Designing an antibody Fv against a DUF1330 protein

The target is a DUF1330 domain-containing protein from Hyphomicrobiales: MPKAYWVVTYRSVTNPAAWEAYAKLAKPAIAEAGGRFLALTQPAKVYESGMNQRVVLVEFDNLEKAIACHDTPGYAAALKALGTGNVERDLRIVEGAA

The starting Fv is: VH: QVQLQQSGPELVRPGASVKMSCKASGYNFKYGVLHWVKQRPGQALEWIGMIFPRSGEETLNQKFRGKATLNVDKSSNTAYMQLSSLTSEDSAVYYCARLGKGALYWGQGTTLTVSS VL: DIQMTQSPASLSASVGETVTITCRASENIGYALTWYQQKQGKSPQLLVYNADDLEEGVPSRFSGSGSGTQFSLKINSLQPEDFGGYFCQHSTLKATTFGGGTKLEVK

Computed backbone of the complex, before any changes:
């Protein structure tokens, strides 16, 4: 089965403390669900409509596990800690090429 | 509307096996982790295990290894659990439940009675 | 393995009273605690997720609280339909654990 990925691009982080609280819960929840961080960093270079904001790539063994991770209580708790209005981001779950 | 429709009650003899079903609708079955749970009369819930429908990968509570087997039929959006070597201890209500948004969403249960 | 300890196991109360049920996790689980109601002969129904987020359609007399290892479910001004079973739950993609349950009975 192909690998699968969380592709997360941030547009803004207006409350960094909320993001840090989220990350403390999200990282272990993602790891427990079998996610492996491939990137968690600022872009090295930005083109076109790209933004100089954090990019996160997480790899999973398959699409089911990538989707299930988002539905776990552990990740739901991380989202609660993040709250609303504290970041603007795009989170997409995709299946990799074979 | 997410629904989990479980098969009807079963009355079986000790030593037999039984297979019960859980038909899902209202969500993408292939991507919903599905759990099985046992509840004896007047007792707490016991987690049996879970199955990833697309791959068929199961994770069982150690207590139920050798007792329970989990399967799915993706074409009919139906999960199955088989219980083997039945004893009176297996008499219970069995629930299937879907993981979604940090919680479980439950079917109506299947009553199993194991009687001499 | 995370263990959930729920108390009390049994509780008698009258309509109109306020009751509190507690769950303790054997290790820090943040807000990852879910509460369910189970009326006799019925499947569990979601009440509260994320420790204190009320599910759509659940009456506001129900409230959850806590984080880390200590959690509570409070029912204000009990109604006749509130008598039955209650339990907490925590799960990961490796295991699911339930509290032992609380039977709420009319006095």
């Amino acid at each position: 089965m192909p690998k699968a990925y969380w592709v997360v691009t941030y547009r803004s982080v207006t409350n960094p403390a909320a993001w840090e609280a989220y990350a403390k819960l999200a990282k272990p929840a993602i790891a427990e669900a079998g996610g492996r961080f491939l990137a968690l960093t600022q872009p090295a270079k930005v083109y076109e409509s790209g933004m100089n904001q954090r990019v996160v790539l997480v790899e999973f063994d398959n699409l089911e596990k990538a989707i299930a991770c988002h539905d776990t209580p552990g990740y739901a708790a991380a989202l609660k800690a993040l709250g609303t209005g504290n970041v603007e981001r795009d989170l997409r779950i995709v299946e990799g090429a074979a | 509307q997410v629904q989990l429709q479980q098969s009807g009650p079963e009355l079986v003899r000790p030593g037999a096996s039984v297979k019960m079903s859980c038909k899902a609708s209202g969500y993408n079955f292939k991507y919903g982790v599905l759990h099985w749970v046992k509840q004896r009369p007047g007792q707490a819930l016991e987690w049996i295990g879970m199955i990833f429908p697309r791959s068929g990968e199961e994770t069982l509570n150690q207590k139920f290894r050798g007792k329970a087997t989990l399967n799915v039929d993706k074409s009919s959006n139906t999960a199955y659990m088989q219980l083997s070597s039945l004893t009176s201890e297996d008499s219970a209500v069995y629930y299937c439940a879907r993981l979604g948004k940090g919680a479980l969403y439950w079917g109506q249960g299947t009553t199993l009675t194991v009687s001499s | 393995d995370i263990q959930m300890t729920q108390s009390p196991a049994s509780l008698s109360a009258s309509v109109g009273e306020t009751v509190t049920i507690t769950c303790r996790a054997s290790e820090n689980i943040g807000y990852a605690l879910t509460w369910y109601q189970q009326k006799q002969g019925k499947s569990p129904q979601l009440l509260v997720y994320n420790a204190d987020d009320l599910e759509e359609g659940v009456p506001s007399r129900f409230s959850g609280s806590g984080s880390g290892t200590q959690f509570s479910l409070k029912i204000n001004s009990l109604q006749p339909e509130d008598f039955g079973g209650y339990f907490c739950q925590h799960s990961t993609l490796k295991a699911t654990t339930f509290g032992g349950g609380t039977k709420l009975e009319v006095k």

The site is mostly helical. VH meets target Leu63, Glu64, Lys65, Ile67, Asp71 and Thr72, and reaches Met1 and Glu95. VL covers target Glu32, Ala33, Ala68 and much of the stretch from Thr72 to Lys80. Binder residues carry a VH or VL label, and numbering is sequential along each chain.

All structures and outcomes here are computed, not measured. Each candidate is made from and compared with the parent, the best design so far.

Problem 1. What does VH K101D do?

Solution. The candidate comes out ahead in the prediction and becomes the parent. In CDR-H3, VH Lys101 only grazes target Asp71, and the new aspartate puts a like charge near it, so local electrostatics do not explain the gain. VL Ser91 now rests against target Pro73, perhaps reflecting a small shift in fit.

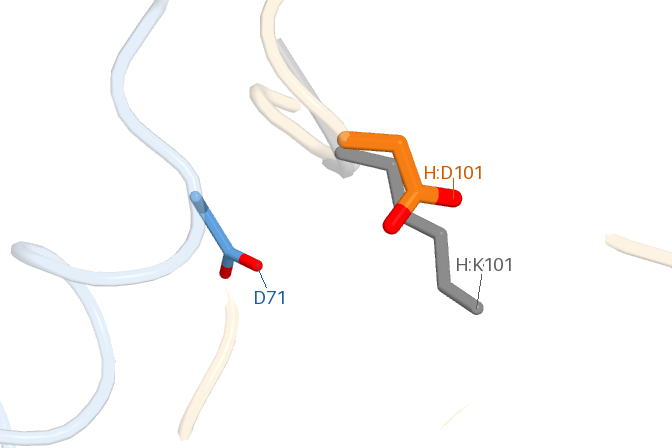
VH K101D beside target Asp71, with the old side chain gray, the new one orange and the target blue. These views use one predicted model apiece and draw its polar contacts as dashes; only those that persist from model to model count as bonds in the text.

Problem 2. How does VH G102N fare?

Solution. It is expected to be a much weaker binder. This CDR-H3 position keeps its backbone hydrogen bond to target Asp71 and adds contact with Ala76, while VH Ser55 loses target Met1. The loop may need glycine's small size or backbone freedom.

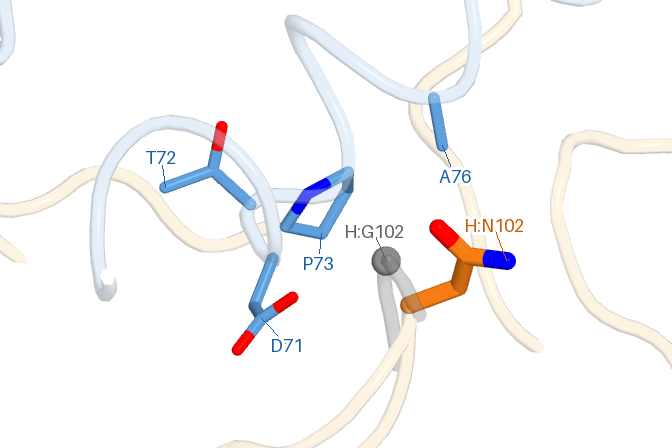
VH G102N with target Asp71, Thr72, Pro73 and Ala76.

Problem 3. What follows from VH F52N and R54H together?

Solution. The prediction puts the pair far behind. In the parent's CDR-H2, VH Phe52 lies against target Glu64 and Lys65, and VH Arg54 forms a salt bridge with target Glu95. The candidate cannot be placed reliably, so its contacts are unknown, but giving up both the phenyl ring and the long cation is a plausible cause.

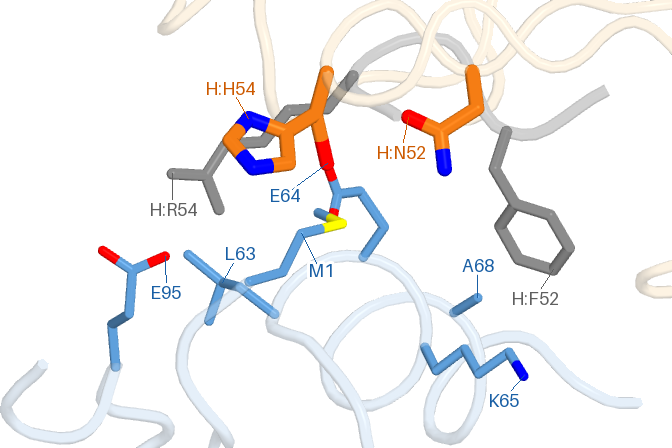
VH F52N and R54H with target Met1, Glu64, Lys65 and Glu95.

Problem 4. What happens with VH K30L and Y31F plus VL Y31I and A32V?

Solution. This candidate is expected to bind more strongly, and all four substitutions are carried forward. In CDR-H1, VH position 30 still only brushes target Glu64, while VH Phe31 adds Glu64 to the tyrosine's contacts with target Leu63 and Ile67. In CDR-L1, VL Tyr31 lies on target Leu25 in the parent, whereas isoleucine sits on Ala77 and Lys80. VL Val32 extends the alanine's contact with target Pro73 to Gly74, though VL Ser91 eases off Pro73. Better nonpolar fit may be responsible, but no single substitution can take the credit.

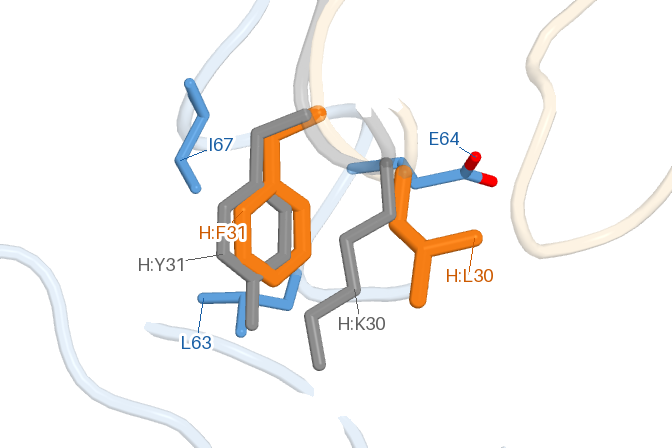
VH Y31F and K30L with target Leu63, Glu64 and Ile67.

Problem 5. How do VH F31Y and D101K combine with VL I31L and V32A?

Solution. They come out far behind in the prediction. VH Tyr31 loses target Glu64, VL Ala32 loses target Gly74, and VL Leu31 gives up target Lys80 and scarcely reaches Ala77. VH Lys101 removes the like charge near target Asp71 but makes little contact. Three substitutions undo parts of earlier gains, and their shares cannot be separated.

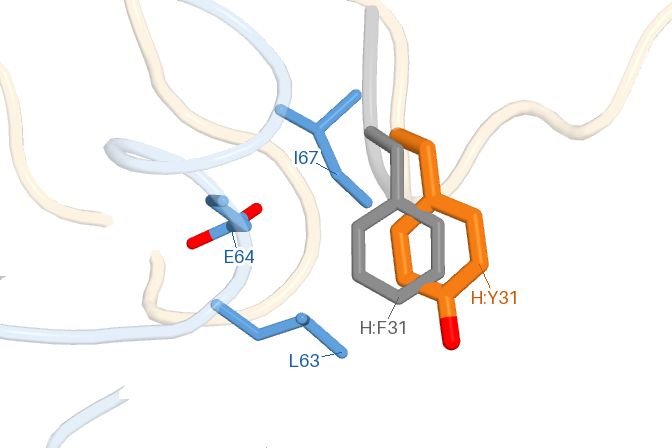
VH F31Y with target Leu63, Glu64 and Ile67.

Problem 6. What is the effect of VL S91A?

Solution. The prediction is about level, and the parent stays. Serine and alanine at this CDR-L3 position both just skim target Pro73, suggesting that the hydroxyl contributes little.

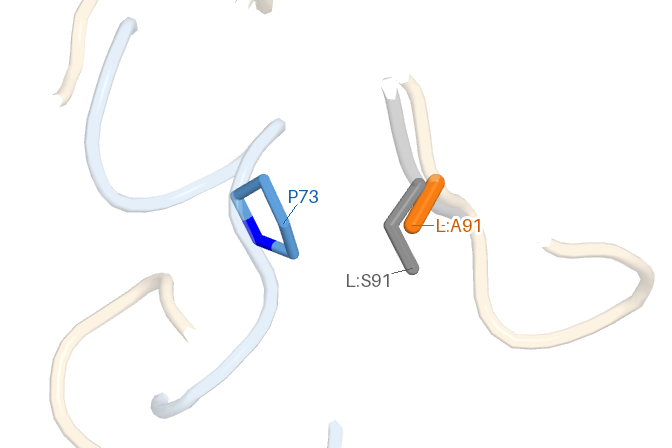
VL S91A beside target Pro73.

Problem 7. Where does VH R54H with VL T92H land?

Solution. Weaker binding is expected. VH His54 retains target Met1 and Glu64 but loses the salt bridge to Glu95. VL His92 packs against and hydrogen bonds to target Glu32, which threonine hardly reaches. The lost bridge may outweigh that gain, though neither substitution is tested alone.

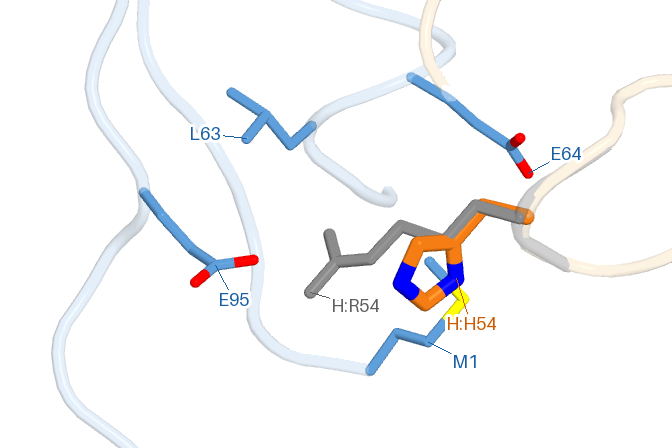
VH R54H with target Met1, Leu63, Glu64 and Glu95.

Problem 8. What comes of VL I31R and L93V?

Solution. The candidate falls far behind in the prediction. VL Arg31 finds no stable partner, where isoleucine covers target Ala77 and Lys80. In CDR-L3, the shorter VL Val93 keeps target Ala33 but loses Ala68 and Thr72. VL Asn50 also loses target Lys80 and its hydrogen bonds to the Ala76 and Ala77 backbone, gaining only packing on Ala77. The VL grip appears to loosen in several places.

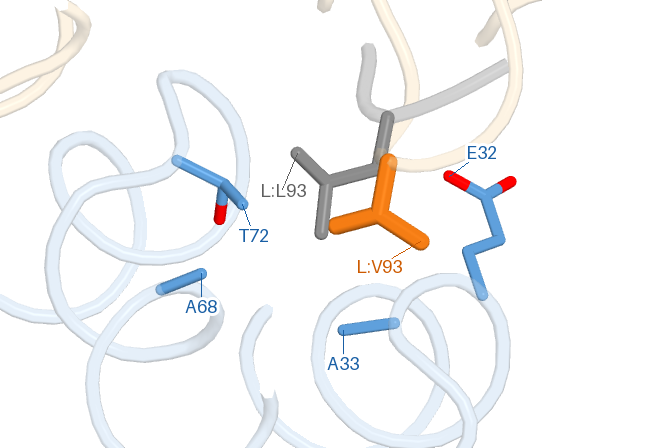
VL L93V with target Glu32, Ala33, Ala68 and Thr72.

Problem 9. How does the pair VH S55Y and VL T92Y perform?

Solution. It is expected to bind much more weakly. In CDR-H2, VH Tyr55 lies on target Met1 and Asn62 but lacks serine's side-chain hydrogen bond to Glu64. VL Tyr92 spreads over target Ala29, Glu32 and Gly74. Meanwhile VH Phe31 loses target Glu64 and VH Arg54 loses target Met1, so the added bulk may displace existing contacts.

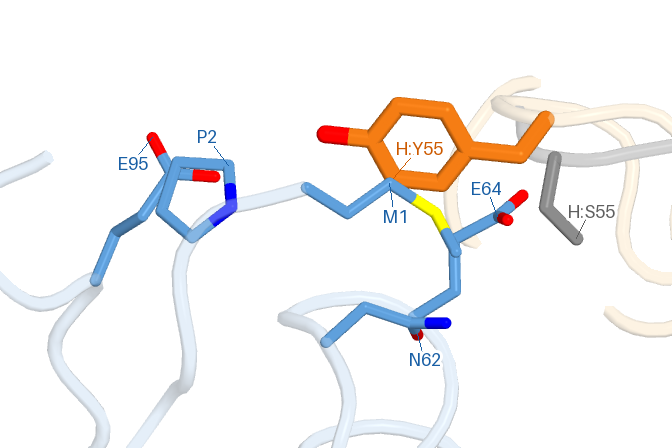
VH S55Y with target Met1, Asn62 and Glu64.

Problem 10. What does VL S91I change?

Solution. Predicted binding is much weaker. Isoleucine presses on target Pro73, which serine only skims, but VL Ile31 and Asn50 both lose target Lys80. VL Asn50 also trades its hydrogen bond to target Ala77 for packing. Since alanine is tolerated, the position probably has room only for a small residue.

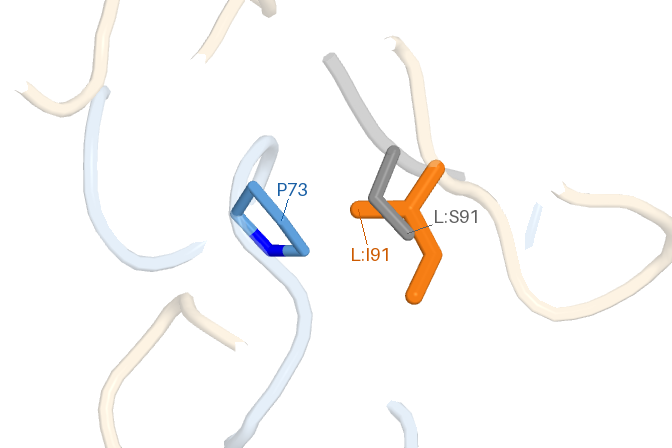
VL S91I beside target Pro73.

Problem 11. What results from VL E55A and T92K?

Solution. The pair comes out ahead in the prediction and joins the parent. VL position 55, in CDR-L2, has no lasting target contact before or after. VL Lys92 settles against target Glu32, while VL Lys94 comes near the like charge of target Lys65. Both substitutions make VL more positive, which may suit Glu32, but no new salt bridge appears and neither is isolated.

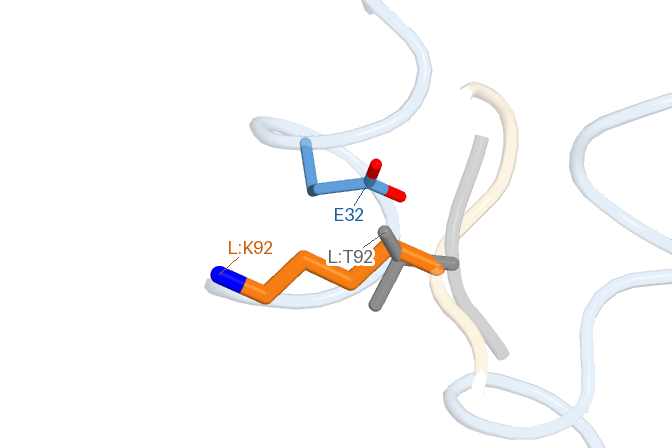
VL T92K beside target Glu32.

Problem 12. How do VH G102S and VL N50Y fare together?

Solution. The candidate is expected to be a weaker binder. VH Ser102 loses glycine's backbone hydrogen bond to target Asp71, and VH Leu99 shifts from Asp71 to Pro73. In CDR-L2, VL Tyr50 keeps target Lys80 but lacks asparagine's hydrogen bonds to the Ala76 and Ala77 backbone. VL Ile31 loses target Ala77 too. The missing hydrogen bonds are a likely cost.

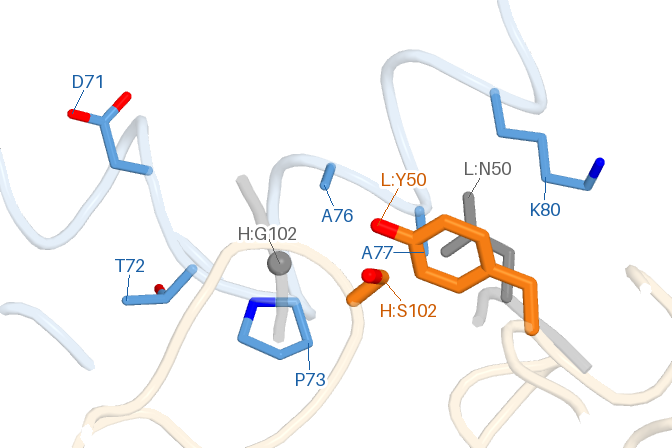
VL N50Y and VH G102S with target Asp71, Pro73, Ala76, Ala77 and Lys80.

Problem 13. What does VH L34I do?

Solution. Predicted binding is essentially unchanged, so the parent stands. Neither isomer makes a persistent target contact from this CDR-H1 position.

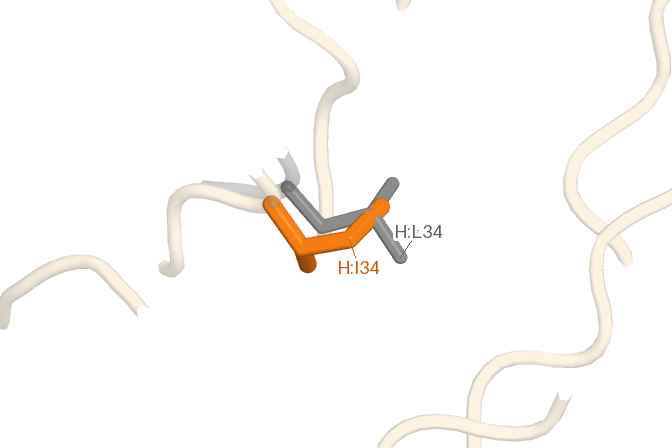
VH L34I, with no target residue close enough to draw.

Problem 14. What happens with VH L30M and L99M plus VL I31A and L93S?

Solution. The set comes out behind in the prediction. VH Met30 stays peripheral, and VH Met99 exchanges target Asp71 and Thr72 for Pro73. VL Ala31 no longer reaches target Ala77 or Lys80. VL Ser93 adds hydrogen bonds to target Glu32 but abandons Ala33, Ala68 and Thr72. The new polar contacts apparently fail to repay the lost packing.

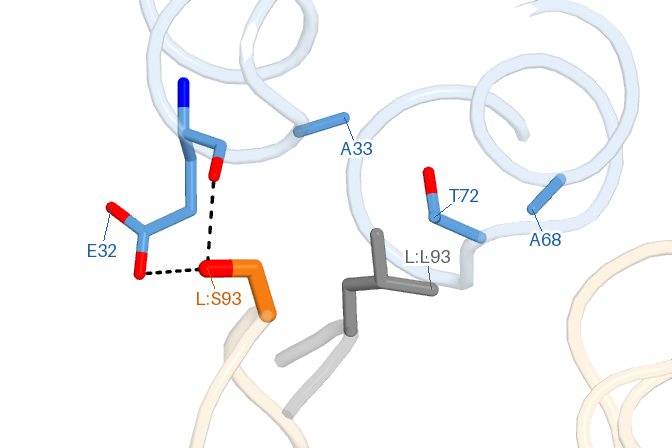
VL L93S with target Glu32, Ala33, Ala68 and Thr72.

Problem 15. Where do VH R54Y, S55R, E57D and G102N lead?

Solution. Much weaker binding is expected, and no reliable bound arrangement emerges. In the parent these positions supply salt bridges to target Glu95 and Lys65 and hydrogen bonds to Glu64 and Asp71. VH G102N alone is already very costly in an earlier parent, so the CDR-H2 substitutions' share is unknown.

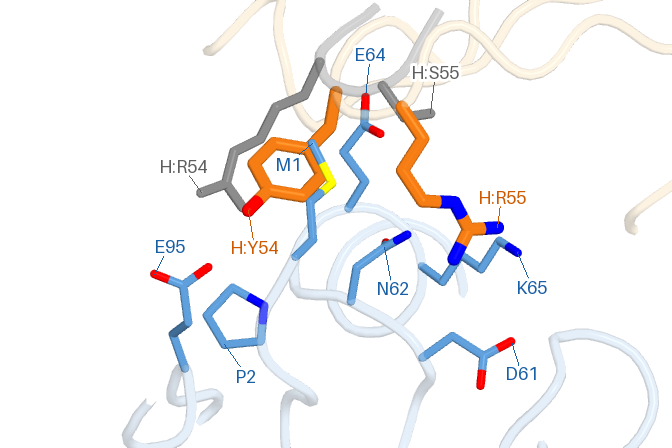
VH R54Y and S55R laid onto the parent's pose, with target Met1, Glu64, Lys65 and Glu95.

Problem 16. What is the effect of VH F31Y with L34I?

Solution. The candidate roughly ties in the prediction and is not kept. VH Tyr31 holds target Leu63 and Ile67 but loses Glu64, and VH Ile34 remains away from the interface.

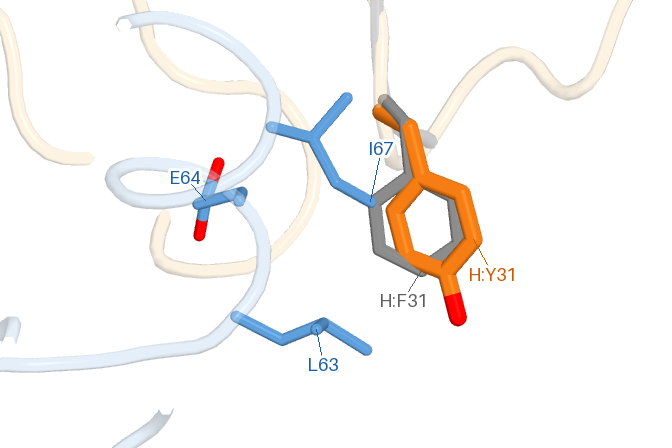
VH F31Y with target Leu63, Glu64 and Ile67.

Problem 17. What does VH F31Y do alone?

Solution. It is expected to bind about as well as the parent, which stays. Both rings contact target Leu63, Glu64 and Ile67. The hydroxyl seems unimportant, suggesting that the outcomes in Problems 4 and 5 arise mainly from the other substitutions.

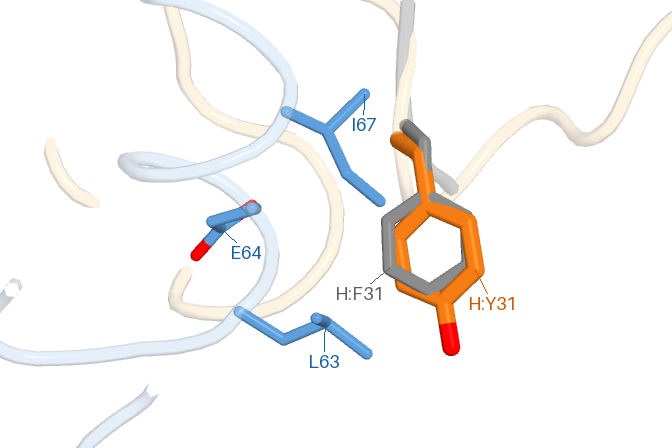
VH F31Y alone, beside target Leu63, Glu64 and Ile67.

The best design is the candidate from Problem 11, which comes out far ahead of the start in the prediction and has a confidently modelled interface. It carries VH K30L, Y31F and K101D, with VL Y31I, A32V, E55A and T92K.

Its sequence is: VH: QVQLQQSGPELVRPGASVKMSCKASGYNFLFGVLHWVKQRPGQALEWIGMIFPRSGEETLNQKFRGKATLNVDKSSNTAYMQLSSLTSEDSAVYYCARLGDGALYWGQGTTLTVSS VL: DIQMTQSPASLSASVGETVTITCRASENIGIVLTWYQQKQGKSPQLLVYNADDLAEGVPSRFSGSGSGTQFSLKINSLQPEDFGGYFCQHSKLKATTFGGGTKLEVK

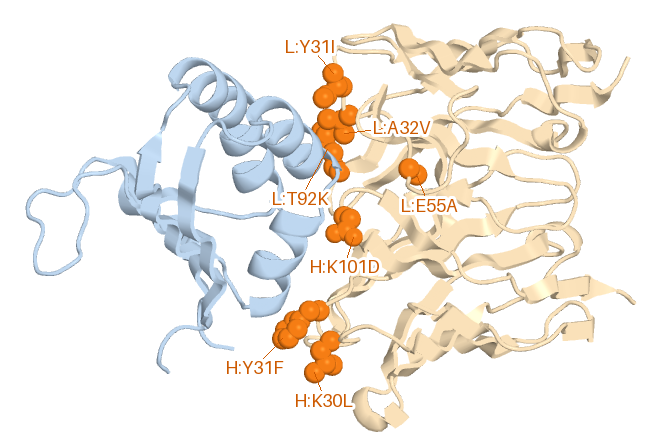
The final complex, with the target pale blue, the binder pale orange and side chains that differ from the start as orange spheres.

On VH, the predictions favor phenylalanine or tyrosine at position 31, over target Leu63 and Ile67. They favor an intact CDR-H2, with VH Phe52 for packing and VH Arg54, Ser55 and Glu57 as polar partners for target Glu95, Glu64 and Lys65, respectively. Near target Asp71 they favor VH Leu99, Gly102 and, despite its charge, Asp101 over lysine.

On VL, they favor branched nonpolar side chains: Ile31 on target Ala77 and Lys80, Val32 on target Pro73 and Gly74, and Leu93 across target Ala33, Ala68 and Thr72. VL Asn50 bonds to the target's helical backbone, VL Lys92 lies by target Glu32, and VL Asp52 and Asp53, never varied, pair with target Lys80. Many of these preferences rest on grouped substitutions.

The predictions most clearly disfavor asparagine at VH 102 and bulk at VL 91, and more broadly any new contact gained at the expense of established hydrogen bonds, salt bridges or nonpolar packing.